# Editing a minibinder against a Rhodococcus helix-two turn-helix protein

The target was an integration host factor-like helix-two turn-helix domain-containing protein from Rhodococcus.

Target sequence: MARARMLQQLKASQIGVRDVLDAADRDEILARIKVVDLMKSLPGVGPVGAQRLLDGIGIDSARRLGGLRARQRQQLIDATTYPIQWRKKFR

Starting binder, 67 residues: PSDEEKEKIVQYLVESAAPYYDTIAQGVKNAHKKGKISDEQMAKELRQVEEAKERFRENARAEVFAL

The site spanned two stretches of the target. One included V45, R52, L53 and D55; the other ran through a loop bearing Y82 and P83 into a helix presenting W86, R87 and F90. All structures and binding effects described here were computed, not measured in a laboratory. Each step edited the incumbent, the best design so far.

## Step 1

Binder edits A31->Y and A60->L, modelled against the target: probable impairment. In helix 1, A31 had only grazed target V48, whereas tyrosine lay against R52 and hydrogen-bonded to D55. In helix 2, L60 newly reached target W86. Other contacts formed at target P43 and G44, but binder T23, I24 and V28 lost their packing, perhaps outweighing the gains. The starting design remained the incumbent.

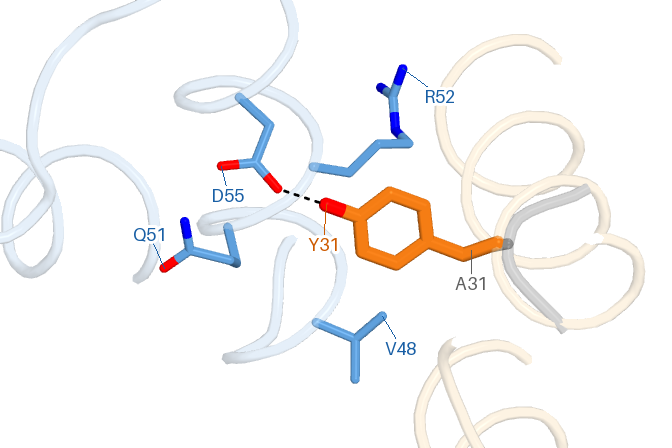
A31->Y near target V48, R52 and D55, with the old binder laid onto the new pose, the old side chain gray, the new one orange and target residues blue. These views use one predicted model apiece and draw its polar contacts as dashes; a bond that most other predictions lack is treated as absent in the text.

## Step 2

Two edits were made to the binder: T23->S and G27->A. The predicted outcome for binding was a large decline. These helix 1 positions had faced target R52, T23 closely and G27 lightly. The variant could not be placed reliably; lost threonine packing or crowding at the glycine may have been responsible. Neither edit was kept.

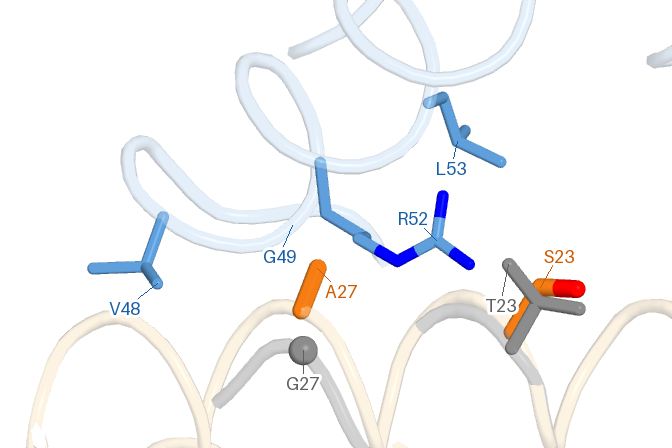
T23->S and G27->A, laid onto the incumbent's pose, near target V48, G49, R52 and L53.

## Step 3

Edits: Q41->W and A52->V | predicted binding: weakened relative to the incumbent. Both helix 2 side chains gained contact: W41 settled against target P47, which glutamine had only brushed, and V52 extended from target P43 to G44. Binder Q48 meanwhile lost its contact with G44. This exchange did not clearly explain the decline, and the pair was dropped.

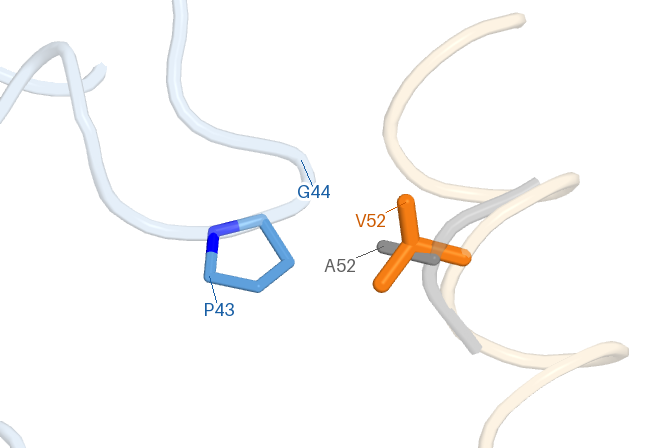
A52->V beside target P43 and G44.

## Step 4

With I9->L, the complex was predicted to hold about as before. The helix 1 isoleucine had no persistent target contact, and its isomer only skimmed target F90. Binder F56 gained target W86 while binder Q48 lost G44, possibly an even trade. I9 stayed.

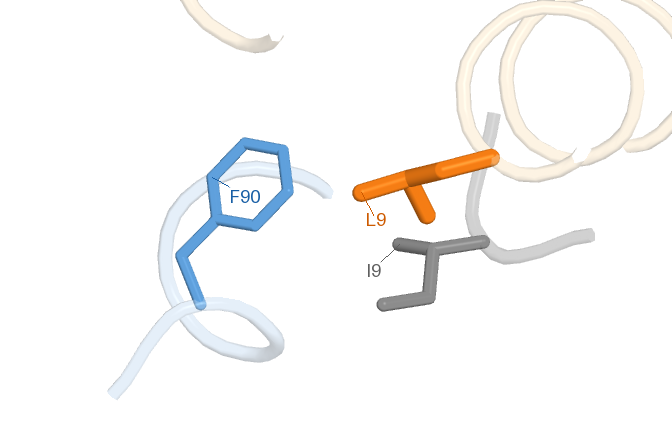
I9->L beside target F90.

## Step 5

Binder edit S16->T, modelled against the target: probable wash. The extra methyl group turned a glancing contact between helix 1 and target Y82 into packing, apparently too small a gain to matter. The incumbent stood.

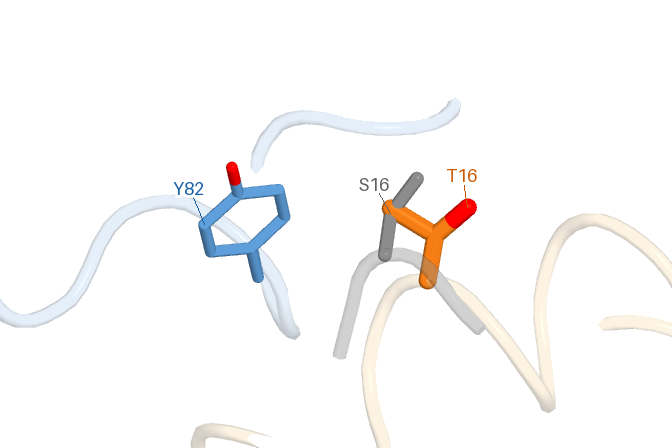
S16->T beside target Y82.

## Step 6

The binder received L13->F and A60->L. The predicted outcome for binding was essentially no change. In helix 1, L13 had rested on target W86 and F90; the larger ring also reached P83 and K89. L60 again met target W86. Losses at binder T23, I24 and Q48 may have offset the new contacts, and neither edit was retained.

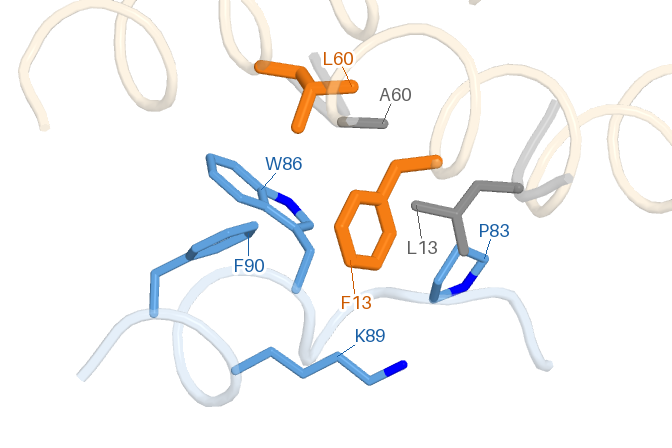
L13->F and A60->L with target P83, W86, K89 and F90.

## Step 7

Edit: V28->Y | predicted binding: greatly weakened relative to the incumbent. The helix 1 valine had packed against target V48, and with tyrosine no dependable arrangement emerged. The ring was probably too large for the space. V28 stayed.

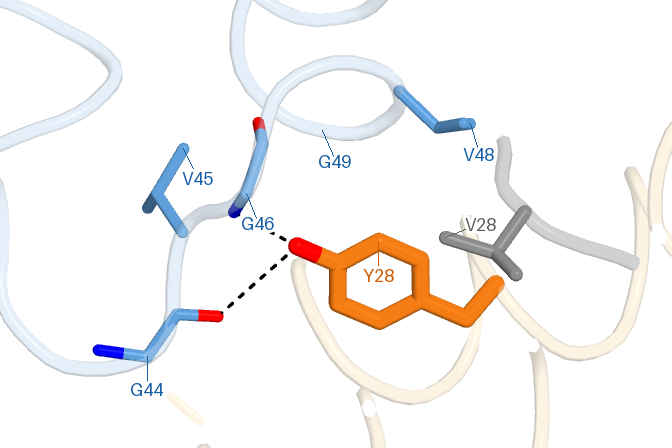
V28->Y near target G44, V45, G46, V48 and G49.

## Step 8

After L13->M, the complex was expected to be about as stable as before. Methionine kept leucine's contact with target W86 but gave up F90, suggesting some tolerance in hydrophobic shape here. The edit was not adopted.

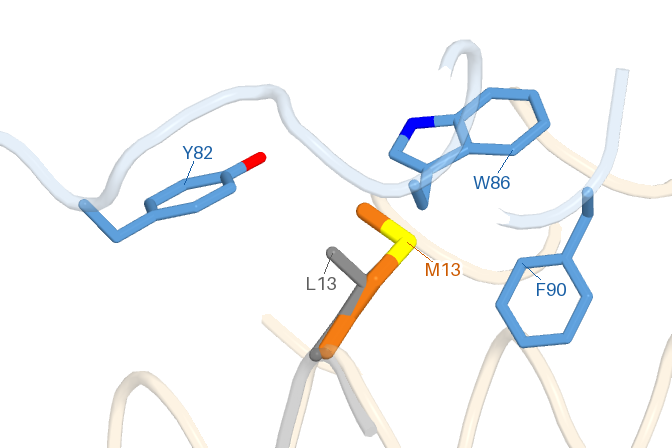
L13->M with target Y82, W86 and F90.

## Step 9

Binder edits A17->W and G27->Q, modelled against the target: probable severe impairment. In helix 1, A17 had lightly touched target Y82, and G27 target V48 and R52. The variant had no trustworthy pose. Either enlargement could have obstructed the helix's approach, and both were discarded.

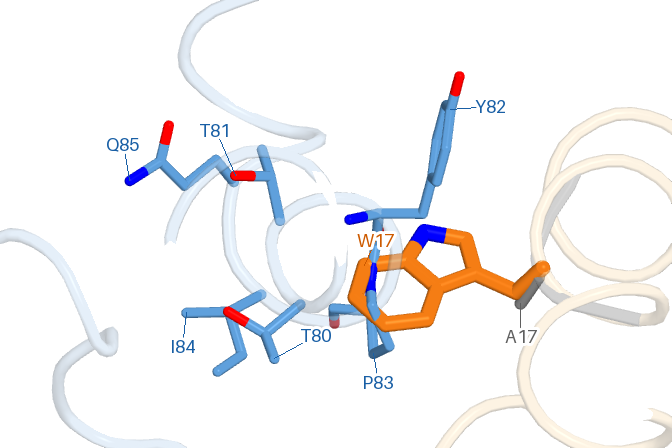
A17->W, laid onto the incumbent's pose, near target T80 through Q85.

## Step 10

Two edits were made to the binder: L13->F and A31->L. The predicted outcome for binding was a decline. L13 had engaged target W86 and F90, and A31 had grazed V48, but their replacements could not be located with confidence. Step 6 had tolerated F13, casting suspicion on L31 without isolating it. The incumbent stood.

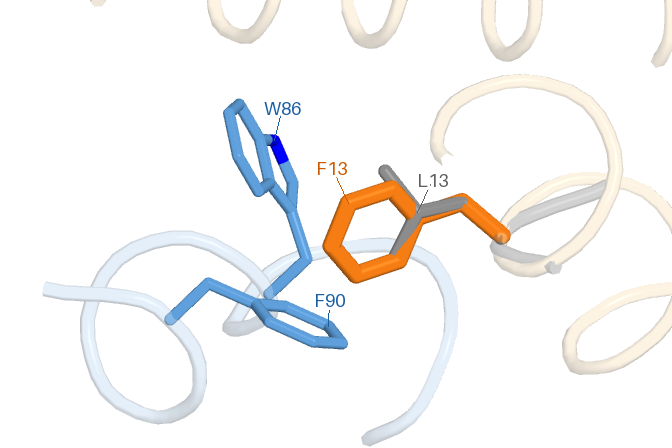
L13->F, laid onto the incumbent's pose, near target W86 and F90.

## Step 11

Edits: I24->M and Q48->E | predicted binding: improved relative to the incumbent. In helix 1, I24 had contacted target L53; the longer, flexible methionine spread across G49, R52 and L53. In helix 2, E48 gave up glutamine's contact with target G44 and found no steady partner.

The binder also shifted. Its T23 moved from target R52 to L53 and G56, its N30 hydrogen-bonded to the backbone of target D55, and its V28 and I37 left target V48. The new seating may have supplied the benefit, though neither edit was tested alone. Both were carried forward.

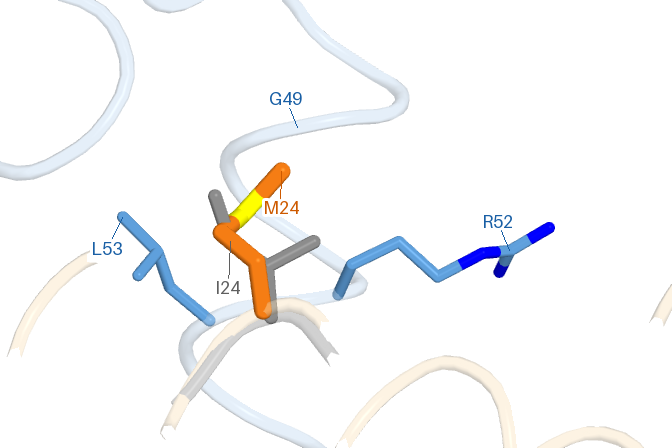
I24->M with target G49, R52 and L53, the old binder laid onto the new pose.

## Step 12

Owing to Q26->H and A31->H, the complex was predicted to weaken sharply. In helix 1, H26 preserved glutamine's packing against target G56. H31 turned alanine's faint contacts into packing with target R52 and a hydrogen bond to D55. These contacts did not account for the loss, and the pair was rejected.

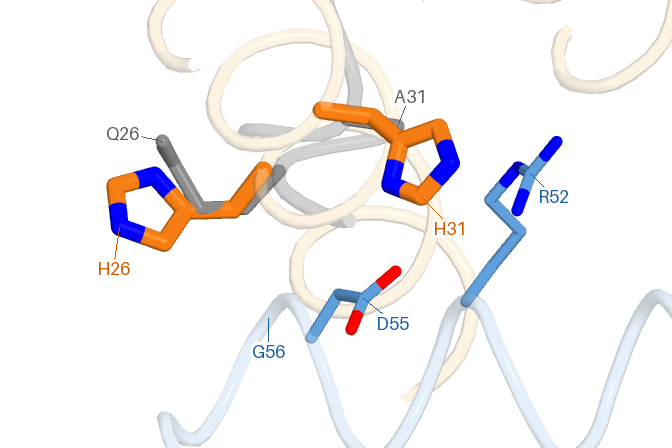
Q26->H and A31->H with target R52, D55 and G56.

## Step 13

Binder edits G27->D and K34->R, modelled against the target: probable severe impairment. G27 had sat near target R52, D55 and G56, while K34, farther along helix 1, had no stable partner. No reliable pose was found. Aspartate may have crowded the interface or repelled target D55, although its effect was not isolated. Both edits were dropped.

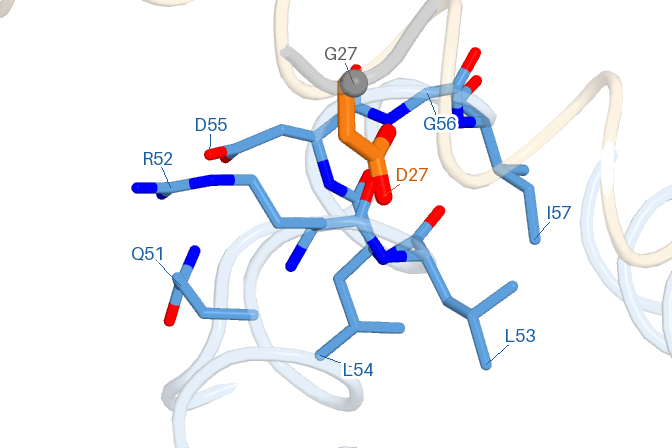
G27->D, laid onto the incumbent's pose, near target Q51 through I57.

## Step 14

The binder received A31->T and E63->M. The predicted outcome for binding was little change. T31 engaged target R52 more fully than alanine had and hydrogen-bonded to D55. In helix 2, the uncharged M63 forfeited the salt bridge to target R87 and most of the contact with W86. Gain and loss may have cancelled; the incumbent stayed.

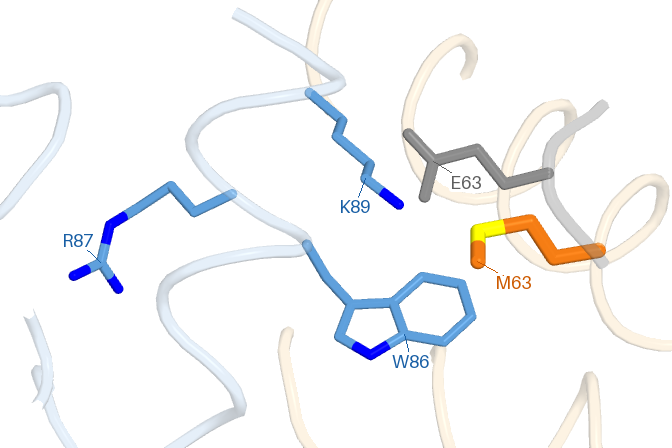
E63->M with target W86, R87 and K89.

## Step 15

Edits: L13->V and N30->R | predicted binding: greatly weakened relative to the incumbent. The shorter V13 retained target W86 but no longer reached P83. R30 traded asparagine's hydrogen bond to the backbone of target D55 for one to the backbone of G56, where it also packed. Either lost contact could have mattered, and neither edit was kept.

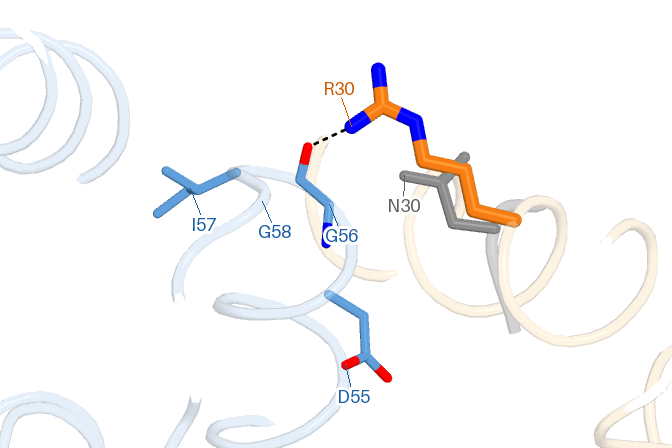
N30->R with target D55, G56, I57 and G58.

## Step 16

Owing to Y20->V and L67->S, the complex was predicted to strengthen. In helix 1, Y20 had leaned on target V45 and L53; valine kept L53 and met T80 and Y82. The binder's terminal residue went from brushing target W86 to brushing R87, and binder F56 gained P83. Compact valine plausibly fitted the target loop better, but serine's share was unresolved. Both edits entered the incumbent.

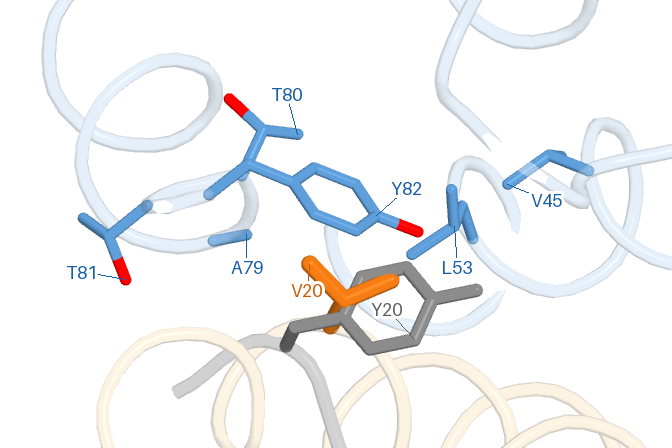
Y20->V with target V45, L53, A79, T80, T81 and Y82.

## Step 17

Binder edit A31->K, modelled against the target: probable improvement. Alanine had skimmed target R52 and D55, and lysine skimmed only D55. Elsewhere, binder E48 formed a salt bridge with target R52 and binder M24 gained packing there, while binder F56 lost P83. The benefit may have come from positive charge near D55 and better pairing around R52. K31 was carried forward.

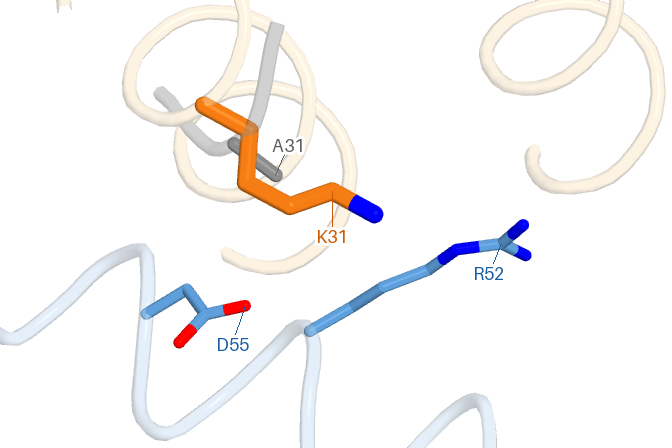
A31->K beside target R52 and D55.

## Step 18

Two edits were made to the binder: K8->E and A52->P. The predicted outcome for binding was a decline. Neither position held a steady target contact before or after, but binder S16 lost its backbone hydrogen bond to target T81. Proline may have distorted helix 2, or the charge reversal in helix 1 may have acted indirectly. Both were discarded.

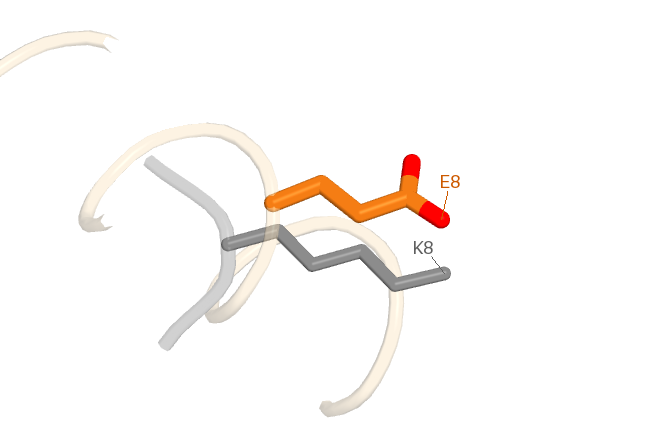
K8->E, with no target residue near enough to be drawn.

## Step 19

Edits: I9->V and F56->Y | predicted binding: greatly weakened relative to the incumbent. By now I9 rested on target W86 and F90, and F56, in helix 2, on target Y82. The variant's placement was uncertain. Shortening isoleucine could have left a gap, or tyrosine's hydroxyl could have been awkward to bury. The incumbent stood.

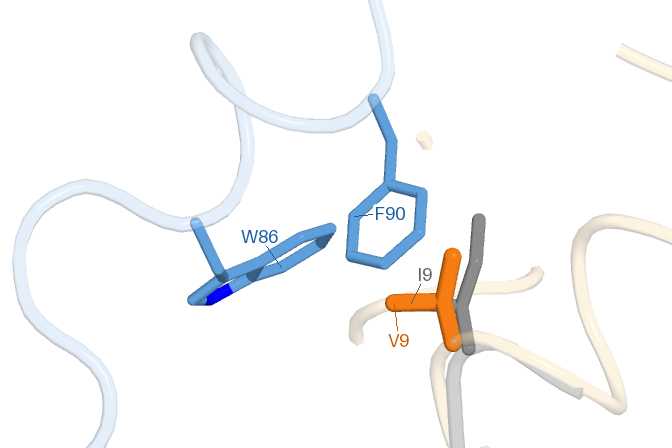
I9->V, laid onto the incumbent's pose, near target W86 and F90.

## The final design

The best design came from step 17 and carried Y20->V, I24->M, A31->K, Q48->E and L67->S. It was predicted to bind far better than the start, with a confidently modelled interface.

Final sequence: PSDEEKEKIVQYLVESAAPVYDTMAQGVKNKHKKGKISDEQMAKELREVEEAKERFRENARAEVFAS

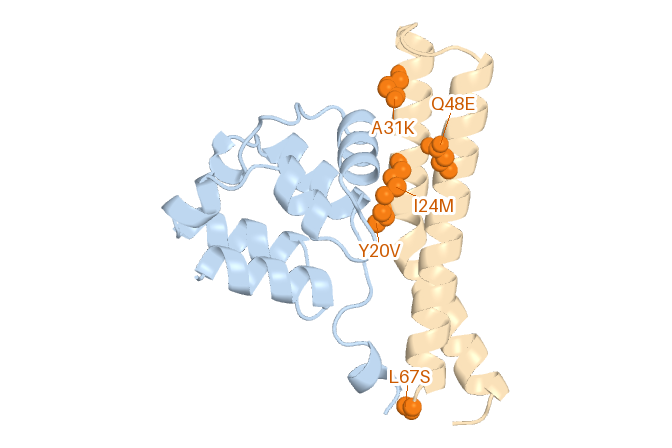
The whole final complex, with the target pale blue, the binder pale orange and side chains that differ from the start as orange spheres.

## What this target wanted from a binder

The predictions favored a largely hydrophobic stripe along helix 1. Binder I9, Y12 and L13 together covered target P83, W86 and F90. Compact V20 sat between target L53 and the Y82 loop, T23 met target L53, G56, I57 and A79, and flexible M24 spanned target V45, G49, R52 and L53. From helix 2, binder F56 and V64 added nonpolar packing against target Y82 and W86, respectively.

Around this stripe, the predictions favored complementary polar groups: acidic side chains at binder 45 and 48 for target R52, another at 63 for R87, and lysine at 31 near D55. Binder S16, V20 and N30 supplied hydrogen bonds, all involving backbone atoms, to target T81, A79 and D55.

The clearest edit to avoid was tyrosine at binder 28, tested alone on the starting design. Paired edits also cautioned against replacing G27, putting tryptophan at 17 or a ring or leucine at 31, shortening I9 or L13, and placing proline in helix 2. Extra contacts alone often brought no predicted gain; side chains that fitted the available space and matched nearby charges appeared to matter more.